Biochemist: How does the starting antibody Fv sit on our target, the MATH domain of Arabidopsis thaliana protein At3g58340?

Target: DKKFCWEIKNFSSLNSERCHSVPVVIGDCKWRLVAFPKGYKADYLSLYLEVADFKSLPSGWRRYVKFRACIVNQLSQELSVQQETQRWFDQNAPGWGFENMLLLTELNAKDGGFLVNGQVMIVAEV

Starting design: VH: QITLKESGPTLVKPTQTLTLTCTFSGFVFDDFEMGISWIRQPPGKALEWLALISLLREDRNNPSLKSRLTVTKDTSKNQVVLTMTNMDPVDTATYYCARVEEYDTLAYWGQGTLVTVSS VL: DIQMTQSPSSLSTSVGDRVTITCRASQGVKKFLAWYQQKPGKAPKLLIYEASKLHSGVASRFSGSGSGTDFTFTISSLQPEDVATYFCQQNLLYPLTFGQGTKLEIK

The two are predicted to dock like this:
């Protein structure tokens, strides 16, 4: 399993409905996180893992992935929010994740610990 | 040009399983928000949403039919398949597949296929 | 489930007239409301999404407004080809739900 961190700076100033982490090479695939920082339709941060270059992979490709995501509470680690899943990724399912990762009201709460100095911190383990 | 076409049996007996295929062209499953939805319309009645399947998001089925519905996809064939078990005469309807766009908007629809359930 | 109630259920009016159809959701759906046109024997056609945005290729005489629970669909000047049934649909919460429709005819 490999961990990587995504620091989303200037979170409150984001204009995009969707943003991505820089891809990380694990095995022979490029993986990245995709987030909806203002929510998709519900009032939650949505967070997904995807194979960034899935169209360029050979036909019939498959990867079994145990994906754990953590929205870090930067003031108190034990208040961090974590979800995990495991499944096969393939050409019919090159991504998966959590539509309701963390309530936006909790994420954006003043002194709540998730948004500190304009930054939200996400740790993924793949 | 974006097209969708429903295919499968037009007559099904009660208790049988219905399998319908949506074949689409003019687009591919390659974006997060894109998906295919199934919708039905009994003759002279309102539309009823059945299911939504996408590449990167959780599949969704109408709770009232959840145990009877399965939706699968084959991106190499540009196909999505609806399976509905234990058919009953009240399931007689025109069945549509539609391309899903941003925020689950049902933007482009197939022509539909009438499925009649009777003995 | 969010119930969608349309009014009126049918409407008969003249070419050139302004047509207004309303749709009420049983709970707030924000801006996530679409309007469809369906002609007999045909599939629905998307006209308006996100309450007020025209779908590509849709004539400018069609418009929509509203948010929350109360929504309005308008045809500014009715044309003969607009004879159809019109449906609203909310797409905020699953199951996605449709209104029962408004049948529009020309006198």
């Amino acid at each position: 399993d490999k961990k990587f961190c995504w620091e989303i700076k200037n979170f409150s100033s984001l204009n995009s409905e969707r943003c991505h982490s820089v891809p990380v090479v694990i095995g022979d695939c490029k993986w990245r996180l995709v987030a909806f920082p203002k929510g998709y339709k519900a009032d939650y941060l949505s967070l997904y893992l995807e194979v960034a270059d899935f169209k360029s992979l050979p036909s019939g490709w498959r990867r079994y992935v145990k994906f754990r995501a953590c929205i870090v509470n930067q003031l108190s680690q034990e208040l961090s929010v974590q979800q995990e899943t495991q499944r096969w990724f393939d050409q019919n399912a090159p991504g998966w994740g959590f539509e309701n990762m963390l309530l936006l009201t909790e994420l954006n709460a003043k002194d709540g610990g998730f948004l500190v100095n304009g930054q939200v911190m996400i740790v993924a383990e793949v | 040009q974006i097209t969708l076409k429903e295919s499968g049996p037009t007559l099904v007996k009660p208790t049988q399983t219905l399998t319908l295929t949506c074949t689409f062209s003019g687009f591919v499953f390659d974006d997060f928000e894109m998906g295919i939805s199934w919708i039905r319309q009994p003759p002279g009645k309102a539309l009823e949403w059945l299911a939504l399947i996408s590449l990167l998001r959780e599949d969704r089925n109408n709770p009232s039919l959840k145990s009877r519905l399965t939706v699968t996809k084959d991106t190499s064939k540009n196909q999505v398949v609806l399976t509905m078990t234990n058919m009953d005469p009240v399931d007689t309807a025109t069945y549509y597949c539609a391309r899903v766009e941003e925020y689950d908007t049902l933007a482009y629809w197939g022509q539909g296929t009438l499925v009649t359930v009777s003995s | 489930d969010i119930q969608m109630t349309q009014s009126p259920s049918s409407l008969s009016t003249s070419v050139g007239d302004r047509v207004t159809i309303t749709c009420r959701a049983s709970q707030g759906v924000k801006k996530f409301l679409a309007w469809y046109q369906q002609k007999p024997g045909k599939a629905p056609k998307l006209l308006i999404y996100e309450a007020s945005k025209l779908h590509s290729g849709v004539a400018s005489r069609f418009s929509g407004s509203g948010s929350g629970t109360d929504f309005t669909f308008t045809i500014s000047s009715l044309q003969p080809e607009d004879v159809a049934t019109y449906f609203c649909q909310q797409n905020l919460l699953y199951p996605l739900t449709f209104g029962q429709g408004t049948k529009l005819e020309i006198k």

Structural biologist: Antibody residues carry HC or LC, for heavy or light chain, and unprefixed residues are the target's, with each chain numbered sequentially. HC Phe32 rests against Phe36, Tyr40 and Tyr48, while CDR-H2 covers Pro94 to Trp96. CDR-H3 and the light chain surround Lys41, and the heavy framework reaches Asn92. The structures are computed, not measured, as is every verdict on whether a change strengthens, weakens or maintains binding.

Biochemist: What does HC Leu56Lys do?

Structural biologist: It is predicted to bind better than the start and becomes the best design so far. Like leucine, this CDR-H2 lysine lies against Pro94 and Gly95, but it adds a salt bridge to Glu50. Its hydrocarbon stem probably substitutes for leucine while its charged tip supplies the gain.

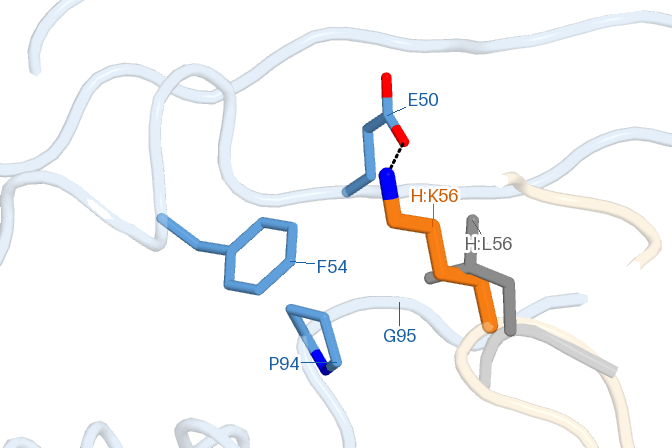
HC Leu56Lys near Glu50, Pro94 and Gly95, with the old side chain gray, the new one orange and target residues blue. The close-ups each come from a single predicted structure, whose polar contacts are dashed; the text counts only contacts that most of the models share.

Biochemist: And adding HC Asp59Gln + LC Tyr94Arg?

Structural biologist: That scores far below the best design so far. Originally HC Asp59 grazes Trp96, and LC Tyr94 grazes Lys41 and Glu99. The variant cannot be placed reliably, so repulsion between the new arginine and Lys41 is only a guess.

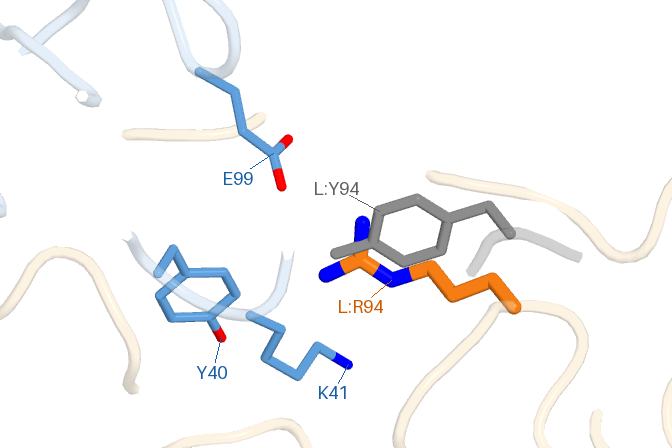
LC Tyr94Arg with Tyr40, Lys41 and Glu99.

Biochemist: What about HC Asp31Gln + HC Leu55Tyr?

Structural biologist: It is predicted to diminish binding sharply. HC Gln31 loses the aspartate's salt bridge to Arg18. HC Tyr55 meets Asn92 and Ala93, giving up leucine's contacts with Phe54 and Pro94, and HC Lys56 parts from Glu50. Lost charge, added bulk or both could be responsible.

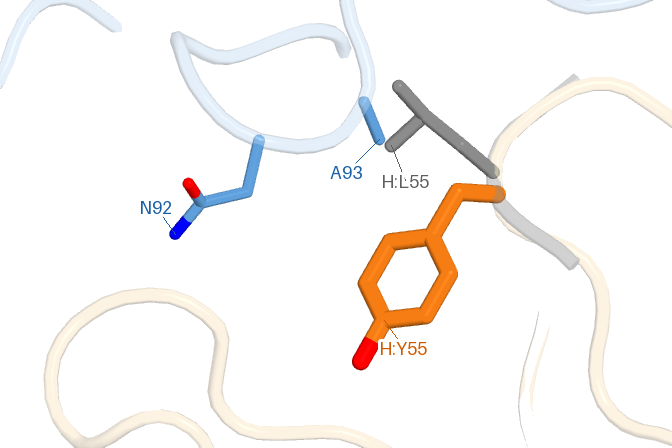
HC Leu55Tyr near Asn92 and Ala93, with the old binder overlaid on the new pose.

Biochemist: How does HC Asp31Trp + HC Phe32Val fare?

Structural biologist: It is far inferior by the score. These CDR-H1 changes remove an acid paired with Arg18 and a ring lying against Val34, Phe36 and Tyr48. No trustworthy arrangement emerges to show what replaces those contacts.

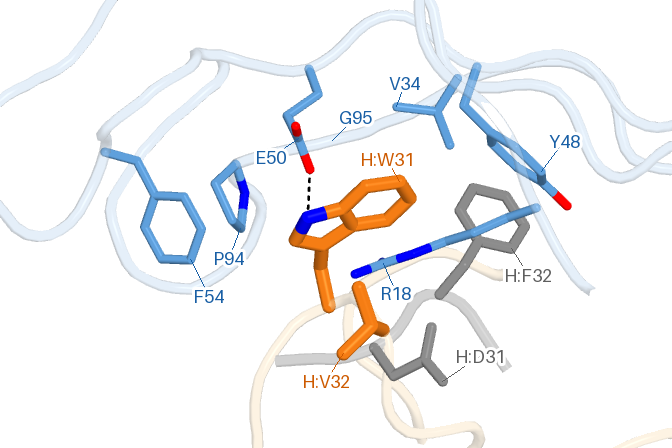
HC Asp31Trp + HC Phe32Val near Arg18, Val34 and Tyr48, with the old binder overlaid on the new pose.

Biochemist: And LC Lys30Leu + LC Asn91Asp?

Structural biologist: This variant is predicted to bind worse. In CDR-L1, LC Lys30 pairs with Asp43 and hydrogen-bonds to the Lys41 backbone, and leucine does neither. LC Asp91 keeps its backbone hydrogen bond to Lys41, making the lost lysine the likelier cause.

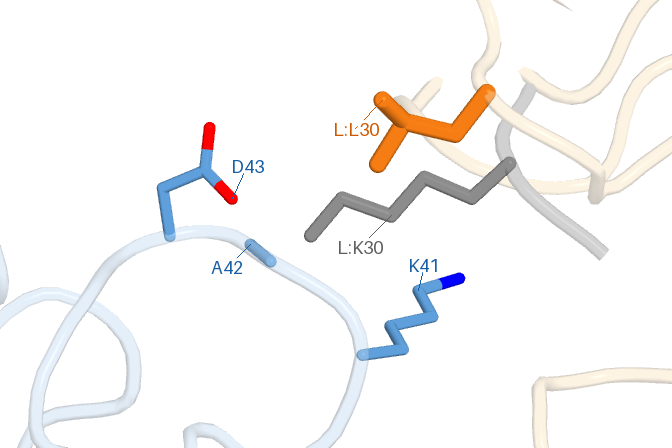
LC Lys30Leu beside Lys41, Ala42 and Asp43.

Biochemist: What happens with HC Phe32Trp + LC Leu92Ser?

Structural biologist: The score is about level, so neither is kept. Tryptophan extends the ring's contacts to Arg18 and Glu50, but HC Asp31 loses its salt bridge, and serine largely releases leucine's hold on Lys41. Gains and losses may cancel.

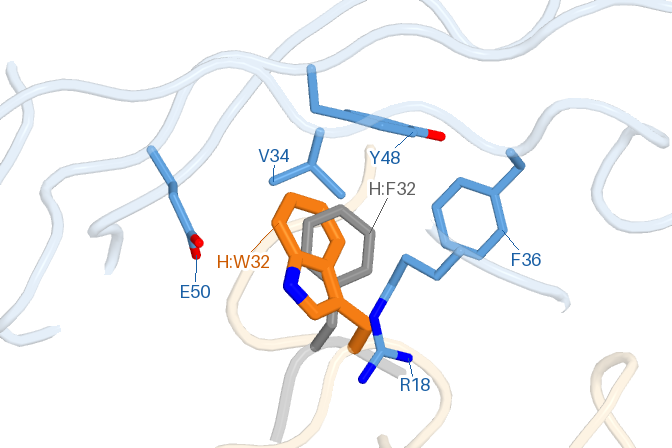
HC Phe32Trp among Arg18, Val34, Phe36, Tyr48 and Glu50.

Biochemist: How about HC Glu58Pro + LC Phe32Tyr?

Structural biologist: It scores below the best design so far. Proline stays against Trp96 and removes a negative charge near Glu99, while tyrosine lies against Lys41 as phenylalanine does. HC Arg57 slips off Tyr48 and LC Leu92 loses packing with Lys41, but the changed residues' own contacts don't explain the drop.

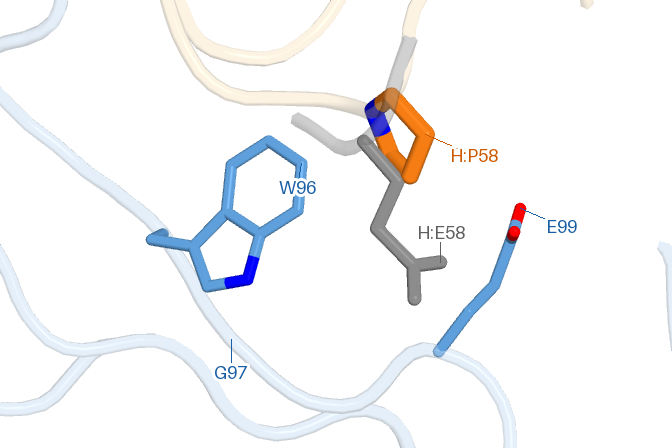
HC Glu58Pro beside Trp96, Gly97 and Glu99.

Biochemist: And HC Glu58Pro + HC Glu102Lys?

Structural biologist: This pair is predicted to boost binding, and both carry forward. In CDR-H3, a glutamate that only brushes Tyr40 becomes a lysine paired with Glu17. Proline again keeps the Trp96 contact without an acid near Glu99. Better charge matching plausibly helps, though neither change is tested alone.

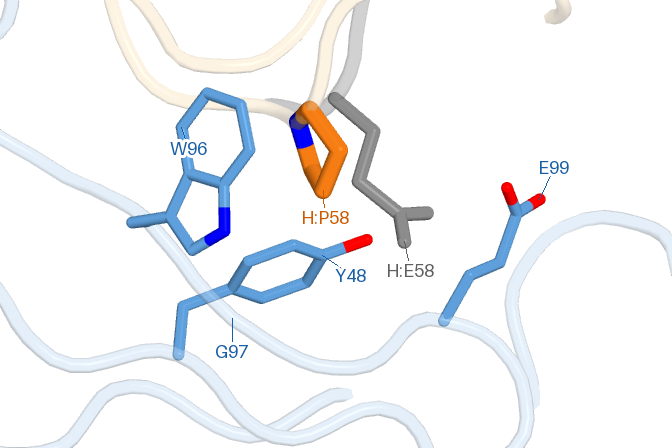
HC Glu58Pro with Tyr48, Trp96 and Glu99.

Biochemist: What does LC Leu92Gln do on that background?

Structural biologist: Predicted binding is essentially unchanged, and leucine stays. Its packing and backbone hydrogen bond with Lys41 give way to a glutamine hydrogen bond to that residue's backbone, apparently an even trade.

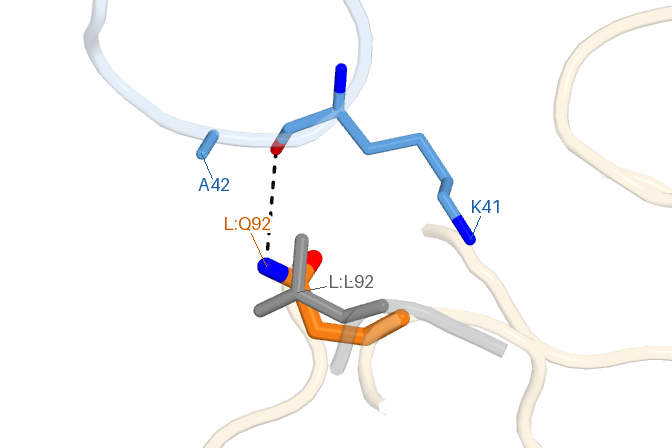
LC Leu92Gln beside Lys41 and Ala42.

Biochemist: And HC Phe32Ile + LC Phe32Tyr?

Structural biologist: It roughly ties and is set aside. Isoleucine keeps Arg18, Val34 and Tyr48 and swaps Glu50 for Phe36, suggesting that a ring is dispensable here. LC Tyr32 adds a hydrogen bond to the Tyr40 backbone, while HC Lys56 loses its backbone bond with Trp96.

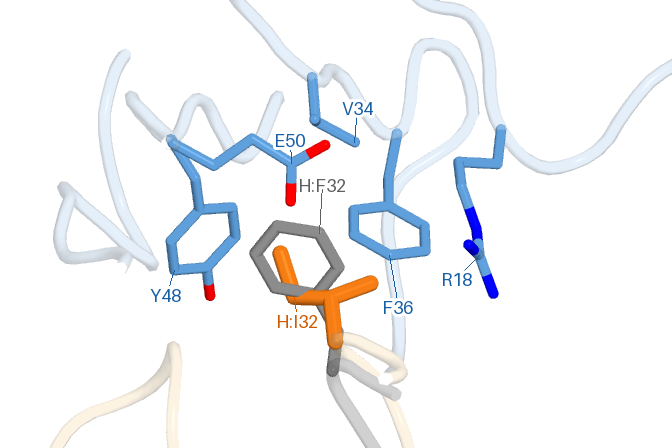
HC Phe32Ile among Arg18, Val34, Phe36 and Tyr48.

Biochemist: What about HC Phe32Ile + HC Arg60Lys?

Structural biologist: It is slightly superior by the score and becomes the best design so far. Isoleucine leaves Glu50 but holds Arg18, Val34 and Tyr48, and lysine preserves arginine's salt bridge to Glu99. HC Glu33 now nestles against Arg18 and Phe36, and HC Asp30 against Phe54, so the small gain may reflect a snugger CDR-H1.

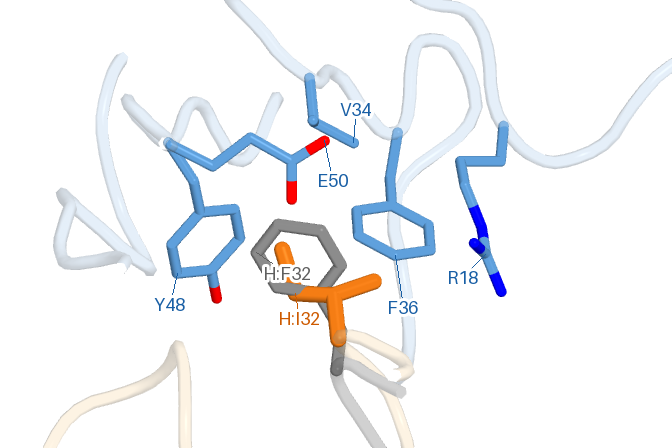
HC Phe32Ile with Arg18, Val34, Tyr48 and Glu50.

Biochemist: How does LC Tyr94Phe compare?

Structural biologist: It scores about the same and is not adopted. Either ring only skims Lys41, so the hydroxyl at this CDR-L3 position seems to matter little.

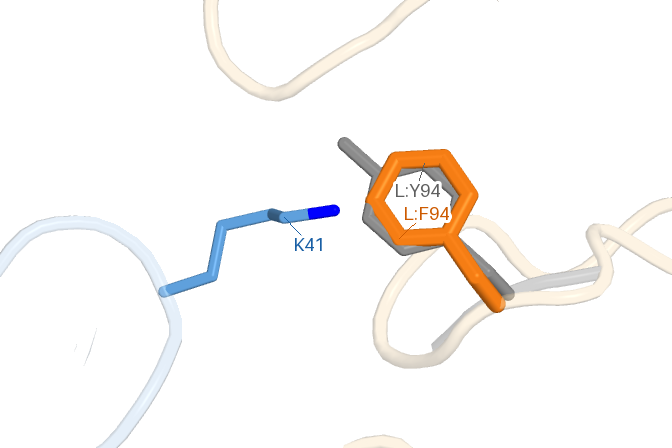
LC Tyr94Phe near Lys41.

Biochemist: And HC Val28Ser + LC Leu93Phe?

Structural biologist: The score hardly moves, and neither is retained. HC position 28 only grazes Lys55 either way, and LC position 93 has no lasting contact before or after. Both probably lie too far out to matter much.

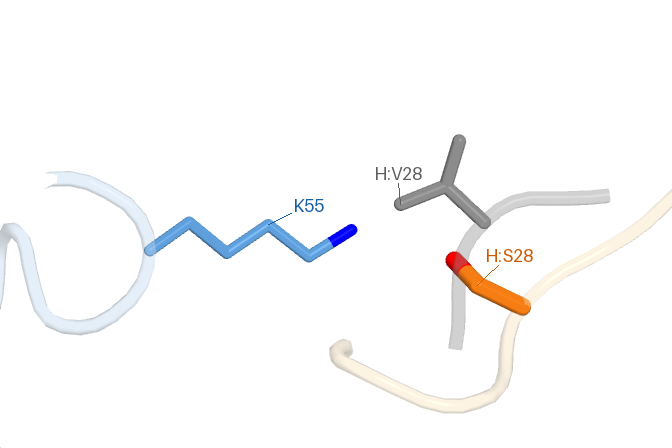
HC Val28Ser near Lys55.

Biochemist: What comes of HC Arg57Trp + LC Lys30Tyr?

Structural biologist: It is predicted to bind far worse. HC Arg57 normally leans on Tyr48, and LC Lys30 holds Asp43 and the Lys41 backbone. Bulky neutral rings may suit these sites poorly, but the modelled placement is too uncertain to say.

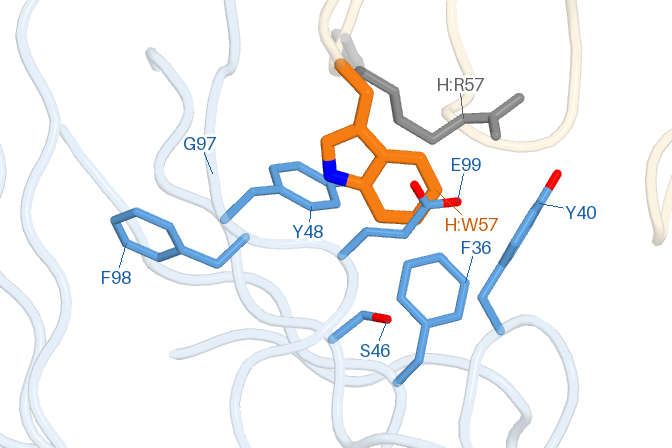
HC Arg57Trp with Phe36, Tyr40, Tyr48 and Glu99.

Biochemist: And LC Asn91His?

Structural biologist: It is comparable by the score, so asparagine remains. The hydrogen bond to Lys41 comes from this residue's backbone and survives, which probably explains the tolerance.

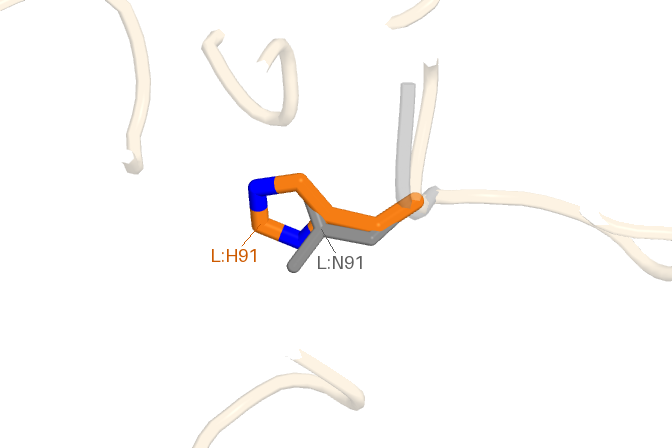
LC Asn91His, with no target residue near enough to draw.

Biochemist: How about HC Pro58Phe + LC Lys30Arg?

Structural biologist: That scores far below the best design so far. Phenylalanine still touches Trp96, and arginine keeps the links to Lys41 and Asp43, so local contacts don't explain it. Elsewhere HC Glu33 loses its hydrogen bond to Tyr40 and HC Lys60 its bridge to Glu99, perhaps because the larger residues shift the fit.

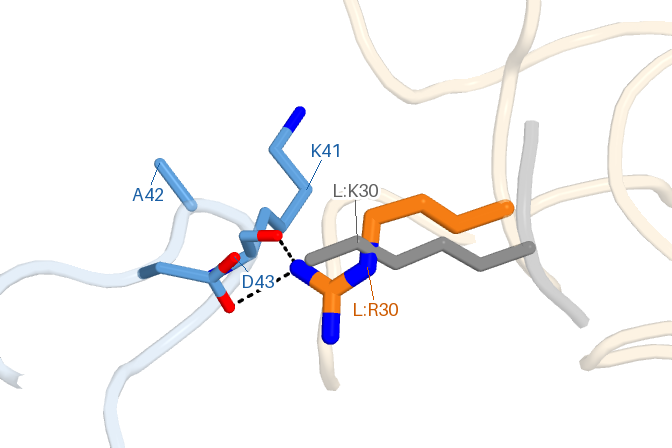
LC Lys30Arg beside Lys41, Ala42 and Asp43.

Biochemist: And HC Glu33Asp + LC Phe32Tyr?

Structural biologist: The pair is predicted to diminish binding. Aspartate keeps the Arg18 salt bridge and Tyr40 hydrogen bond but loses glutamate's packing against Arg18 and Phe36. LC Tyr32 still rests on Lys41. The shorter acid may be responsible, though the tyrosine could contribute.

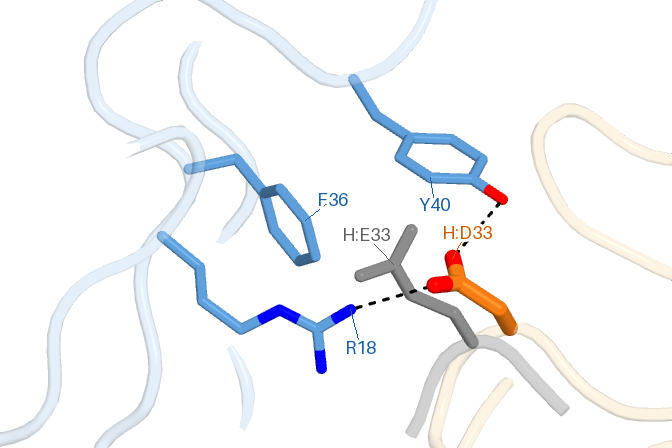
HC Glu33Asp with Arg18, Phe36 and Tyr40.

Biochemist: Which design is best overall?

Structural biologist: The one carrying HC Phe32Ile + HC Leu56Lys + HC Glu58Pro + HC Arg60Lys + HC Glu102Lys. It is predicted to bind far better than the start, with a confidently modelled interface.

Final design: VH: QITLKESGPTLVKPTQTLTLTCTFSGFVFDDIEMGISWIRQPPGKALEWLALISLKRPDKNNPSLKSRLTVTKDTSKNQVVLTMTNMDPVDTATYYCARVEKYDTLAYWGQGTLVTVSS VL: DIQMTQSPSSLSTSVGDRVTITCRASQGVKKFLAWYQQKPGKAPKLLIYEASKLHSGVASRFSGSGSGTDFTFTISSLQPEDVATYFCQQNLLYPLTFGQGTKLEIK

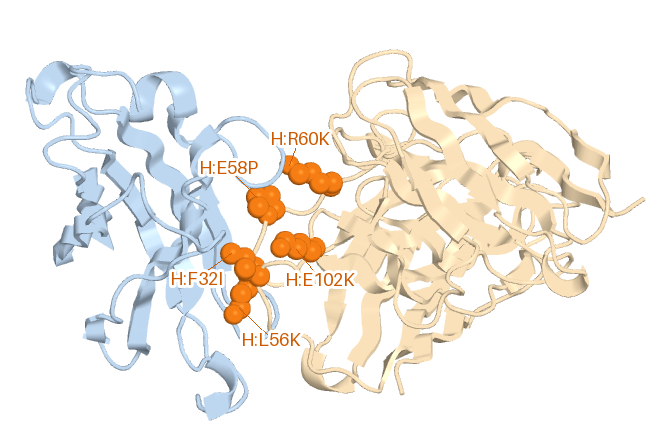
The final complex, with the target pale blue, the binder pale orange and side chains that differ from the start as orange spheres.

Biochemist: So what does this target want from a binder?

Structural biologist: The predictions favor matched charges around a hydrophobic patch. Lysines face the target's acids: HC Lys56 at Glu50, HC Lys60 at Glu99, HC Lys102 at Glu17 and LC Lys30 at Asp43. Only HC Lys56 has its benefit isolated. Acids face the bases, with HC Asp31 and HC Glu33 at Arg18, and HC Asp104 at Lys41.

They also favor nonpolar side chains, with HC Ile32 on Val34 and Tyr48, HC Leu55 on Phe54 and Pro94, and HC Pro58 on Trp96. The rings of HC Tyr103 and LC Phe32 lie against Lys41, while the framework's HC Lys73 and HC Thr75 hydrogen-bond to Asn92.

The predictions argue against replacing HC Asp31 or LC Lys30, shortening HC Glu33, putting aromatic rings at HC positions 55, 57 or 58, or combining HC Gln59 with LC Arg94. Each warning comes from paired changes, so the blame on any single residue remains an inference.